The target is the dinitrogenase iron-molybdenum cofactor biosynthesis protein from Desulfovibrionales.

Target sequence: MKVAIPTVGTRVDEHFGHARTFTIFALNDANEVIEEETFFPPSGCGCKSTVGVTMQAKGVSIMLAGNIGQGAINKMAEHGITVIRGCEGEIRDVLTRWTNGEIKDQNILCNHEGCTH

Starting minibinder sequence: GLFRELIRLAEEIIRNPSERRRVVRELKRMLRRMRRYRRRNERRLSEDQEFLIDIIIDAFESAIWWAERGRERRLRRAVRILIRYIRRLEEQ

The two are predicted to dock like this:
């Protein structure tokens, strides 16, 4: 299973629309990271379609994103990619919380009031 | 013009984000105006301008999502992205 995260440095990019880096994690059946890859989309173009095509070709099925519009979510879905929006913080922490079921695909963040962060 | 008015409306939302229905209604109205602008100018927009508009529309959609859920900190963040990129578009 492969999960993509829009990334700045080691953290989730706050806004998908201008993301210049994506980190792609391959997970085994025990939810351990077995491969990590960086993807750099072309800048200055209508890259939602390019990102979707490329991520689909790489076998990505899940995206853990920060701010992202419904149009971009729909475009990713056309390529078989389910988006969880509202993620923030260190990408490895976000990935771990997601694999533990602490982040829902209804885009309700674990870091709402009352969640341990 | 349109861009200055959108910026003023966005700044008011940052100052007064609390009434969910009003904020959502205003953001949807503003988004419709931006989409209309794109349609009316389709033949004249450069590739760079189209990219800026894509970011702005994405940020409007995100802001509406957070406003509907009462997430004021996240709403303000999305609206600041709107303002930044509308200013960039205006400079074109």
């Amino acid at each position: 299973m492969k999960v993509a995260i829009p990334t700045v440095g080691t953290r989730v990019d706050e806004h998908f629309g201008h993301a210049r880096t994506f980190t792609i994690f391959a997970l085994n059946d025990a939810n351990e990271v077995i491969e990590e890859e960086t993807f750099f989309p072309p800048s200055g173009c209508g890259c939602k379609s390019t990102v979707g095509v490329t991520m689909q070709a790489k076998g990505v099925s899940i995206m853990l994103a920060g701010n992202i519009g419904q149009g971009a979510i729909n475009k990713m879905a056309e390529h078989g990619i389910t988006v969880i929006r509202g993620c923030e913080g260190e990408i490895r922490d976000v990935l771990t919380r997601w694999t533990n079921g602490e982040i829902k695909d209804q885009n309700i963040l674990c870091n709402h009031e009352g969640c341990t962060h | 013009g349109l861009f200055r008015e959108l910026i003023r409306l966005a700044e008011e939302i940052i100052r007064n984000p609390s009434e969910r229905r009003r904020v959502v209604r205003e953001l949807k109205r503003m988004l419709r105006r931006m989409r209309r602008y794109r349609r009316r100018n389709e033949r004249r927009l450069s590739e760079d301008q189209e990219f800026l508009i894509d970011i702005i529309i994405d940020a409007f959609e995100s802001a509406i999502w957070w406003a509907e859920r009462g997430r004021e900190r996240r709403l303000r963040r999305a609206v600041r992205i709107l303002i930044r990129y509308i200013r960039r578009l205006e400079e074109q």

All structures and binding changes described here are computational predictions, not experimental observations.

## Design 1: position 74

If p.Arg74Trp is tested, it is expected to come out ahead of the starting design. In binder helix 4, Arg74 forms a salt bridge with target Glu88 and a hydrogen bond to the backbone of target Gly86. Tryptophan gives up both but lies against target Gly66, Asn67, Gly86, Cys87 and Glu88. Glycines leave the backbone accessible, which probably suits a broad, flat ring. This design becomes the incumbent, on which further edits are made.

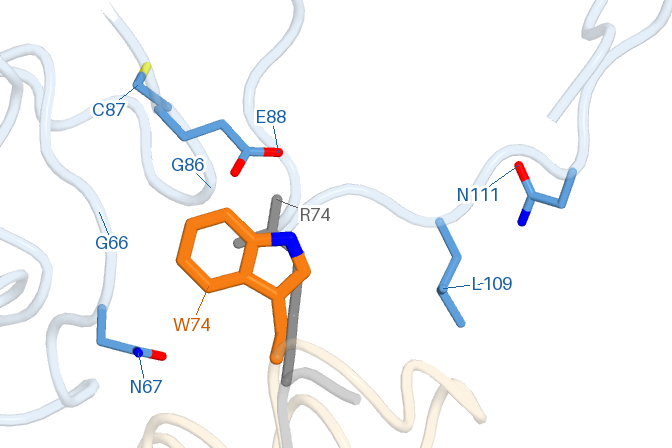
The p.Arg74Trp edit, with the old side chain in gray, the new one in orange and target residues, including Gly66, Asn67 and Gly86 to Glu88, in blue. Each close-up shows one of several predicted models, with close polar atoms joined by dashes; the text counts only contacts that most of the models share.

## Design 2: position 61

In the model, p.Glu61His seems to diminish affinity sharply. Glu61, in binder helix 3, rests on target Gly69 and hydrogen-bonds to the backbone of target Gln70 and Gly71. These two residues begin a helix, where free backbone NH groups favor a carboxylate. Histidine likely substitutes poorly, although the variant cannot be placed reliably on the target. Glu61 stays.

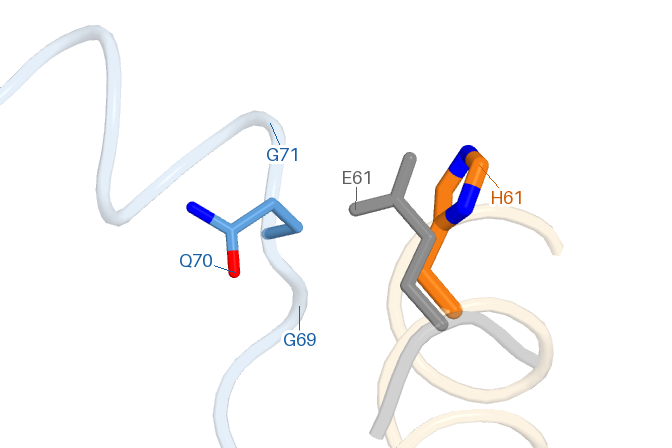
The p.Glu61His edit beside target Gly69, Gln70 and Gly71.

## Design 3: position 51

With p.Phe51Tyr introduced, the predicted affinity of the binder rises. Phe51 in helix 3 contacts target Gly46, whereas tyrosine extends along target Gly44, Cys45 and Gly46. Binder Ser62 also gains packing against target Asn67. Wider coverage of the loop may explain the gain, since no hydrogen bond appears for the new hydroxyl. The edit is carried forward.

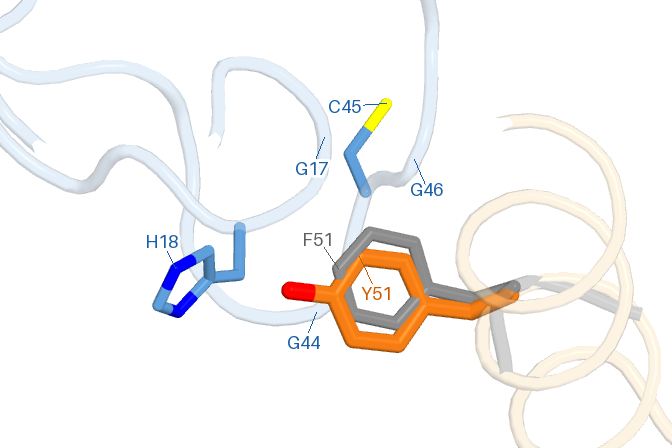
The p.Phe51Tyr edit near target Gly17, His18 and Gly44 to Gly46.

## Design 4: positions 71, 73 and 84

The binder bearing p.Arg71Ser/p.Arg73Ala/p.Arg84Met is predicted to stick to the target less well than the incumbent. Loop position 71 has no lasting contact before or after. In helix 4, Arg73 and Arg84 form salt bridges with target Glu88 and Glu14, respectively, and their neutral replacements engage neither. Binder Ile55 also loses contact with target Gly17, and binder Tyr85 loses its hydrogen bond to target His18. Lost charge pairing is a plausible cause, but no edit is isolated. None is kept.

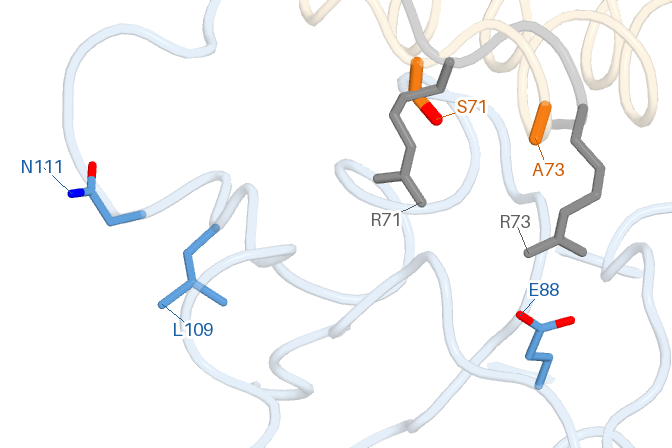
The p.Arg71Ser/p.Arg73Ala edits with target Glu88, Leu109 and Asn111.

## Design 5: positions 58 and 73

If tested, p.Asp58Pro/p.Arg73Phe is expected to fall far behind the incumbent. Binder Asp58 hydrogen-bonds to target His15 and the backbone of target Gly69, while binder Arg73 pairs with target Glu88. Neither new side chain can make those interactions, and proline may also distort helix 3. No dependable complex emerges to test these explanations, and the incumbent stands.

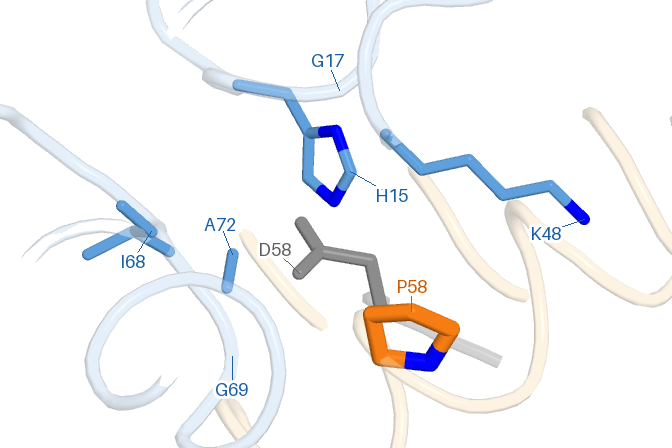
The p.Asp58Pro edit among target His15, Gly17, Ile68 and Gly69.

## Design 6: positions 69 and 77

The pair p.Arg69Asn/p.Arg77Lys seems to enhance computed affinity. Binder position 69, in helix 3, only grazes target Asn107 with either side chain. In helix 4, the salt bridge from Arg77 to target Glu88 gives way to marginal lysine contacts with target Asn67 and Glu88. Binder Ile81 gains packing against target Asn67, while binder Tyr85 loses its hydrogen bond to target His18. These mixed changes do not readily explain the improvement. Both edits are kept.

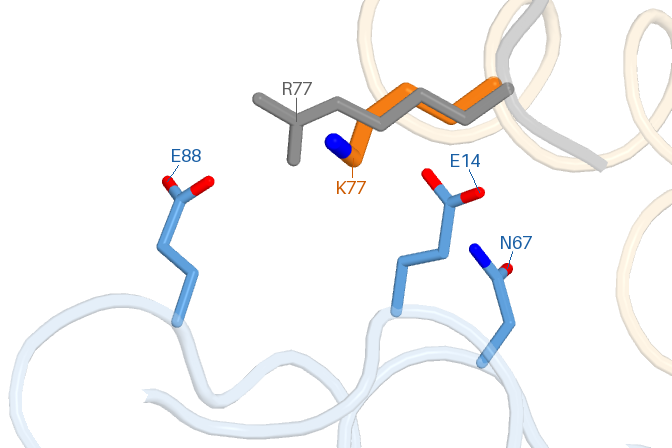
The p.Arg77Lys edit with target Glu14, Asn67 and Glu88.

## Design 7: positions 58 and 61

With p.Asp58Val/p.Glu61Leu introduced, predicted affinity falls steeply. The two helix 3 carboxylates normally hydrogen-bond to target His15 and the target backbone from Gly69 to Gly71. Hydrocarbon side chains would probably leave these polar groups without partners, though the variant's placement is uncertain. Both edits are discarded.

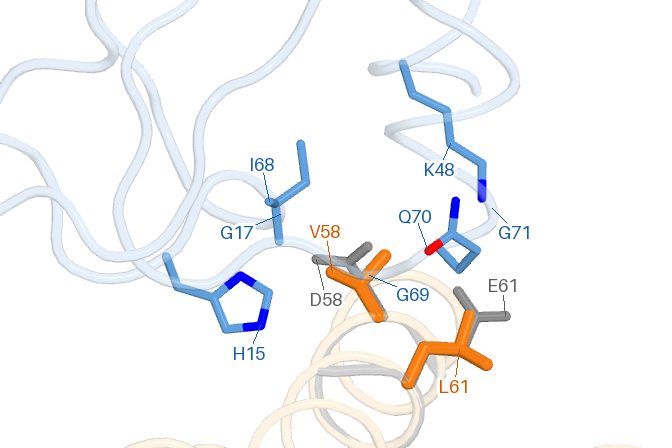
The p.Asp58Val/p.Glu61Leu edits, overlaid on the earlier design's pose, near target His15 and Ile68 to Gly71.

## Design 8: position 65

The binder bearing p.Trp65Phe is predicted to hold the target about as well as the incumbent. Trp65 in helix 3 lies against target Arg85 and Asn107, and phenylalanine retains only the Arg85 contact. The smaller ring appears sufficient but offers no clear advantage, so Trp65 remains.

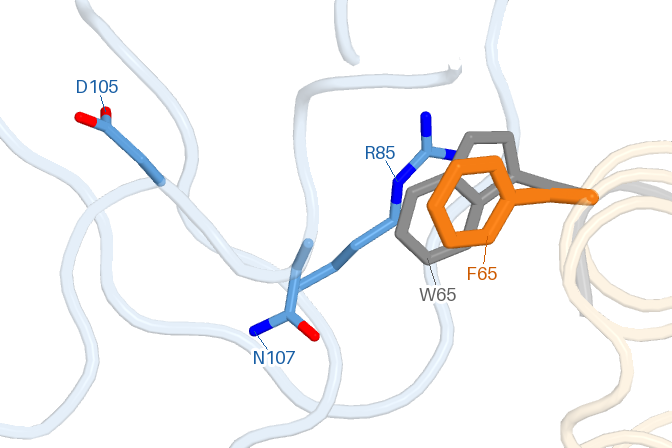
The p.Trp65Phe edit beside target Arg85, Asp105 and Asn107.

## Design 9: positions 50, 66 and 73

In a test, p.Glu50Arg/p.Trp66Lys/p.Arg73Ser would be expected to trail the incumbent by a wide margin. In binder helix 3, Glu50 has no stable contact, but Trp66 hydrogen-bonds to target Asn67 and covers target Arg85 and Gly86. Lysine would replace that ring with a positive charge near the arginine, and Ser73 cannot keep the salt bridge to target Glu88. Either change could matter, but the model finds no convincing binding arrangement. The edits are dropped.

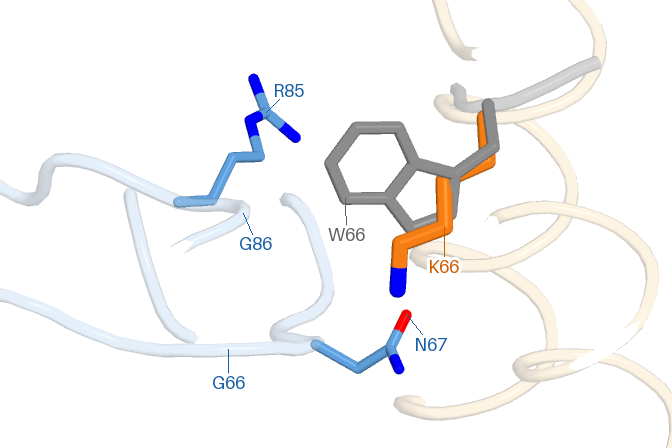
The p.Trp66Lys edit, overlaid on the earlier design's pose, with target Gly66, Asn67, Arg85 and Gly86.

## Design 10: positions 74 and 77

The combination p.Trp74Ala/p.Lys77Leu seems to reduce modelled affinity greatly. Alanine removes the ring that spans the target loops around Gly66 and Gly86, and leucine removes a positive charge near target Glu88. Because binder Lys77 makes only faint contacts, the missing ring is the likelier cause, although the edits are not separated and the bound structure is unresolved. Neither is retained.

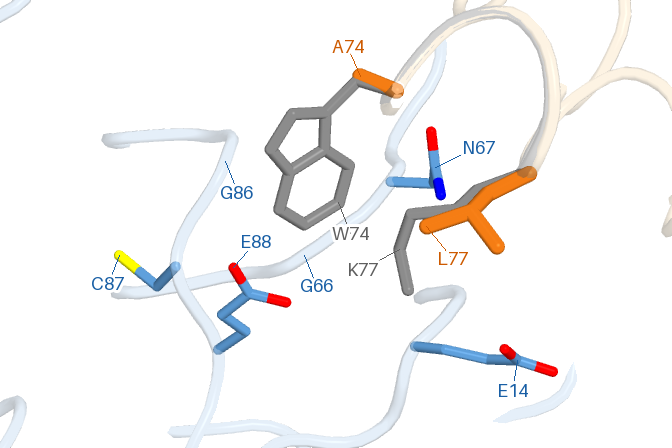
The p.Trp74Ala/p.Lys77Leu edits, overlaid on the earlier design's pose, near target Glu14, Asn67, Gly86 and Glu88.

## Design 11: positions 59, 61 and 81

With p.Ala59Lys/p.Glu61Tyr/p.Ile81Val in place, computed affinity drops sharply. Binder Ala59 sits against target His15 and hydrogen-bonds to it through the backbone, so lysine may crowd the site. Tyr61 lacks the carboxylate that meets target Gln70 and Gly71, and Val81 shortens a side chain that touches target Glu14, His15 and Asn67. Without a reliable complex, these remain possibilities. The incumbent is unchanged.

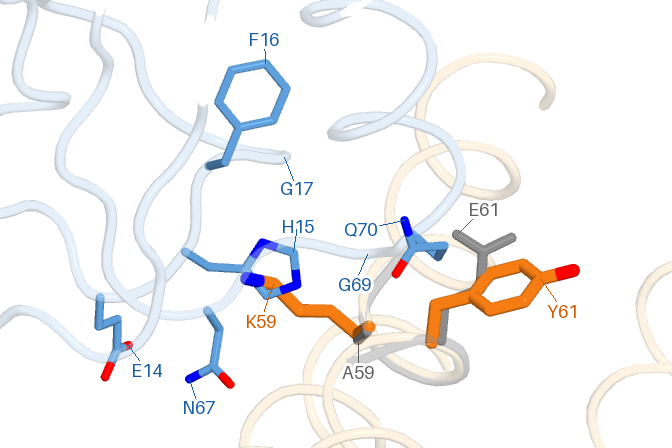
The p.Ala59Lys/p.Glu61Tyr edits, overlaid on the earlier design's pose, near target His15, Gly69 and Gln70.

## Design 12: positions 51, 78 and 85

The binder carrying p.Tyr51Met/p.Ala78Met/p.Tyr85Trp is predicted to bind far less well than the incumbent. Tyr51 by now only brushes the target, and Met51 contacts target Cys45. In helix 4, Trp85 keeps the contact with target His18, while Met78 presses on target His15 and Asn67 where alanine scarcely reached the latter. Binder Trp74 and Ile81 lose contact with target Cys87 and Asn67, respectively, suggesting that added bulk displaces existing packing. The edits are not adopted.

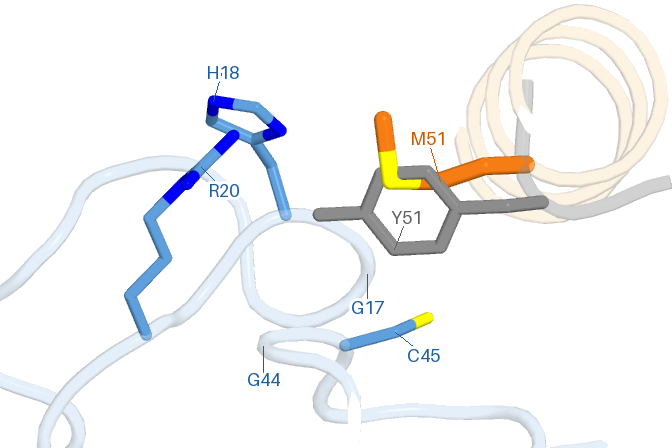
The p.Tyr51Met edit with target Gly17, His18, Gly44 and Cys45.

## Design 13: positions 61 and 73

If p.Glu61Leu/p.Arg73Phe is tested, it is predicted to finish far behind the incumbent. Binder Leu61 still touches target Gly69 but loses the hydrogen bonds to target Gln70 and Gly71. Binder Phe73 touches target Glu88 without the former salt bridge. Packing apparently cannot replace the polar interaction at one or both sites. Both edits are set aside.

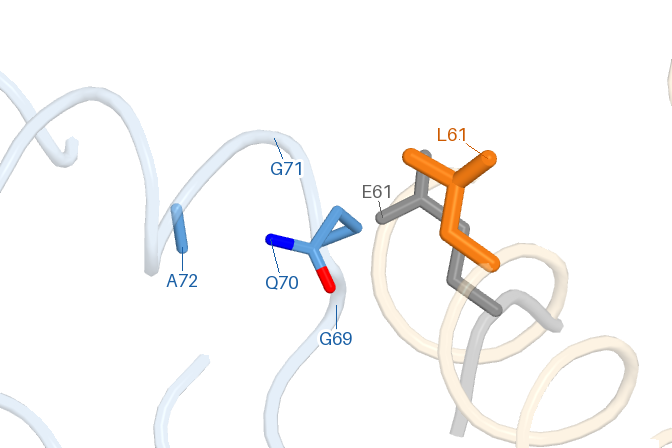
The p.Glu61Leu edit beside target Gly69 to Ala72.

## Design 14: positions 48, 55 and 81

In the model, p.Asp48Arg/p.Ile55Val/p.Ile81Phe seems to enhance affinity. In binder helix 3, position 48 makes no persistent contact either way, and Val55 preserves packing against target Gly17 and His18. In helix 4, Phe81 lies against target His15 and His18, whereas isoleucine met target Glu14, His15 and Asn67.

Nearby, binder Ser62 gains a hydrogen bond to the backbone of target Ile68, binder Lys77 takes over from Arg84 in pairing with target Glu14, and binder Asp58 disengages from target His15. Aromatic packing against the histidines may contribute, but the gain belongs to the set. All three edits enter the incumbent.

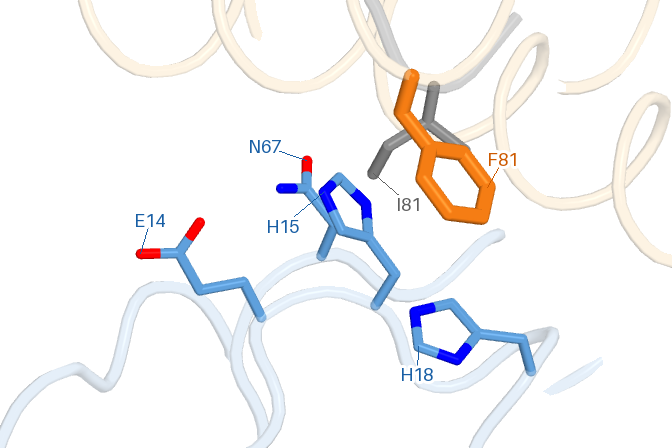
The p.Ile81Phe edit among target Glu14, His15, His18 and Asn67.

## Design 15: position 65

With p.Trp65Phe introduced into the updated incumbent, predicted affinity holds roughly steady. This time phenylalanine keeps the contacts with both target Arg85 and Asn107, while binder Ser62 loses packing against target Asn67. Either ring again appears adequate, and Trp65 is retained.

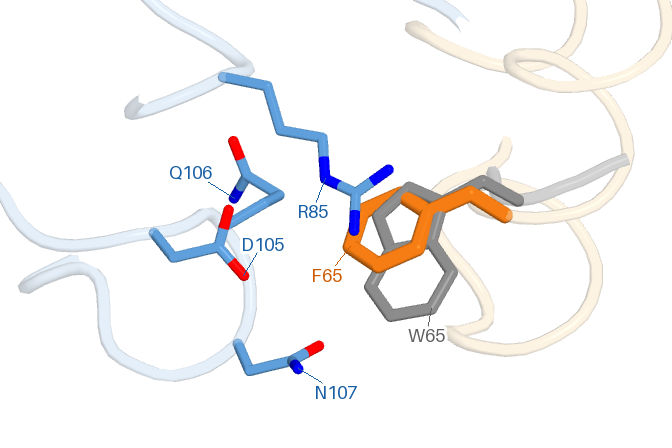
The p.Trp65Phe edit with target Arg85 and Asp105 to Asn107.

## Design 16: position 23

The binder bearing p.Val23Ser is expected to stick to the target about as well as the incumbent. Position 23 lies in binder helix 2, where neither side chain engages the target, which probably accounts for the tolerance. Val23 stays.

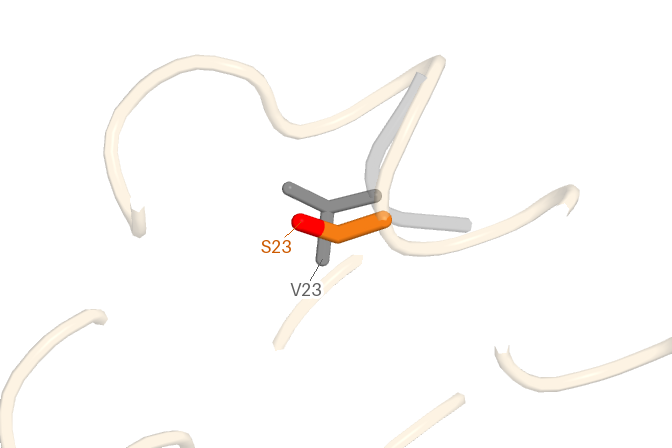
The p.Val23Ser edit, with no target residue close enough to be drawn.

## The resulting binder

Design 14 is the best overall and is predicted to bind far better than the starting design, with a confidently modelled interface. It carries p.Asp48Arg/p.Phe51Tyr/p.Ile55Val/p.Arg69Asn/p.Arg74Trp/p.Arg77Lys/p.Ile81Phe.

Final sequence: GLFRELIRLAEEIIRNPSERRRVVRELKRMLRRMRRYRRRNERRLSERQEYLIDVIIDAFESAIWWAENGRERWLRKAVRFLIRYIRRLEEQ

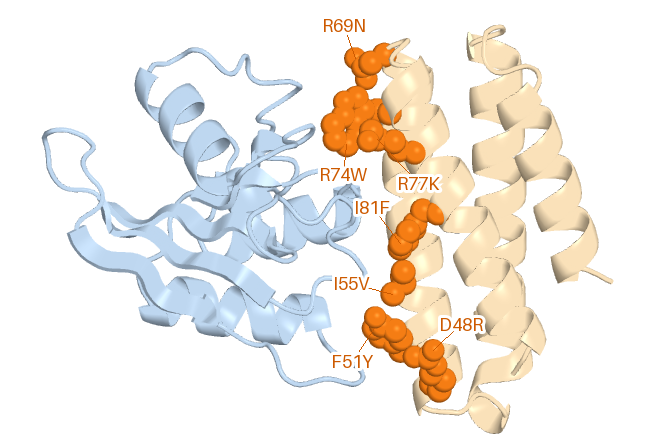
The final complex, with the target in pale blue, the binder in pale orange and side chains that differ from the start as orange spheres.

## What the target favors

The predictions favor polar side chains on binder helix 3 that meet exposed target backbone. Glu61 bonds to target Gln70 and Gly71, Asp58 to target Gly17 and Gly69, and Ser62 to target Ile68 as well as the Asn67 side chain. The case for a carboxylate is strongest at position 61, where a single edit is enough to cause a large predicted loss.

They also favor aromatic rings against the target's surface. Binder Trp74, across the target loops at Gly66 and Gly86, helps on its own. So does binder Tyr51, although it is not among the final design's steady contacts. Binder Trp66, on target Asn67, Arg85 and Gly86, and binder Phe81, on target His15 and His18, are supported only by combined edits. Binder position 65 accepts tryptophan or phenylalanine, and valine suffices at 55. Positive charges at binder positions 73 and 77 complement target Glu88 and Glu14.

The predictions disfavor replacing the binder's carboxylates at 58 and 61, removing its rings at 66 and 74, neutralizing Arg73, and enlarging Ala59 or Ala78. Apart from position 61, these cautions rest on designs with several edits, so the cost of each change alone remains uncertain.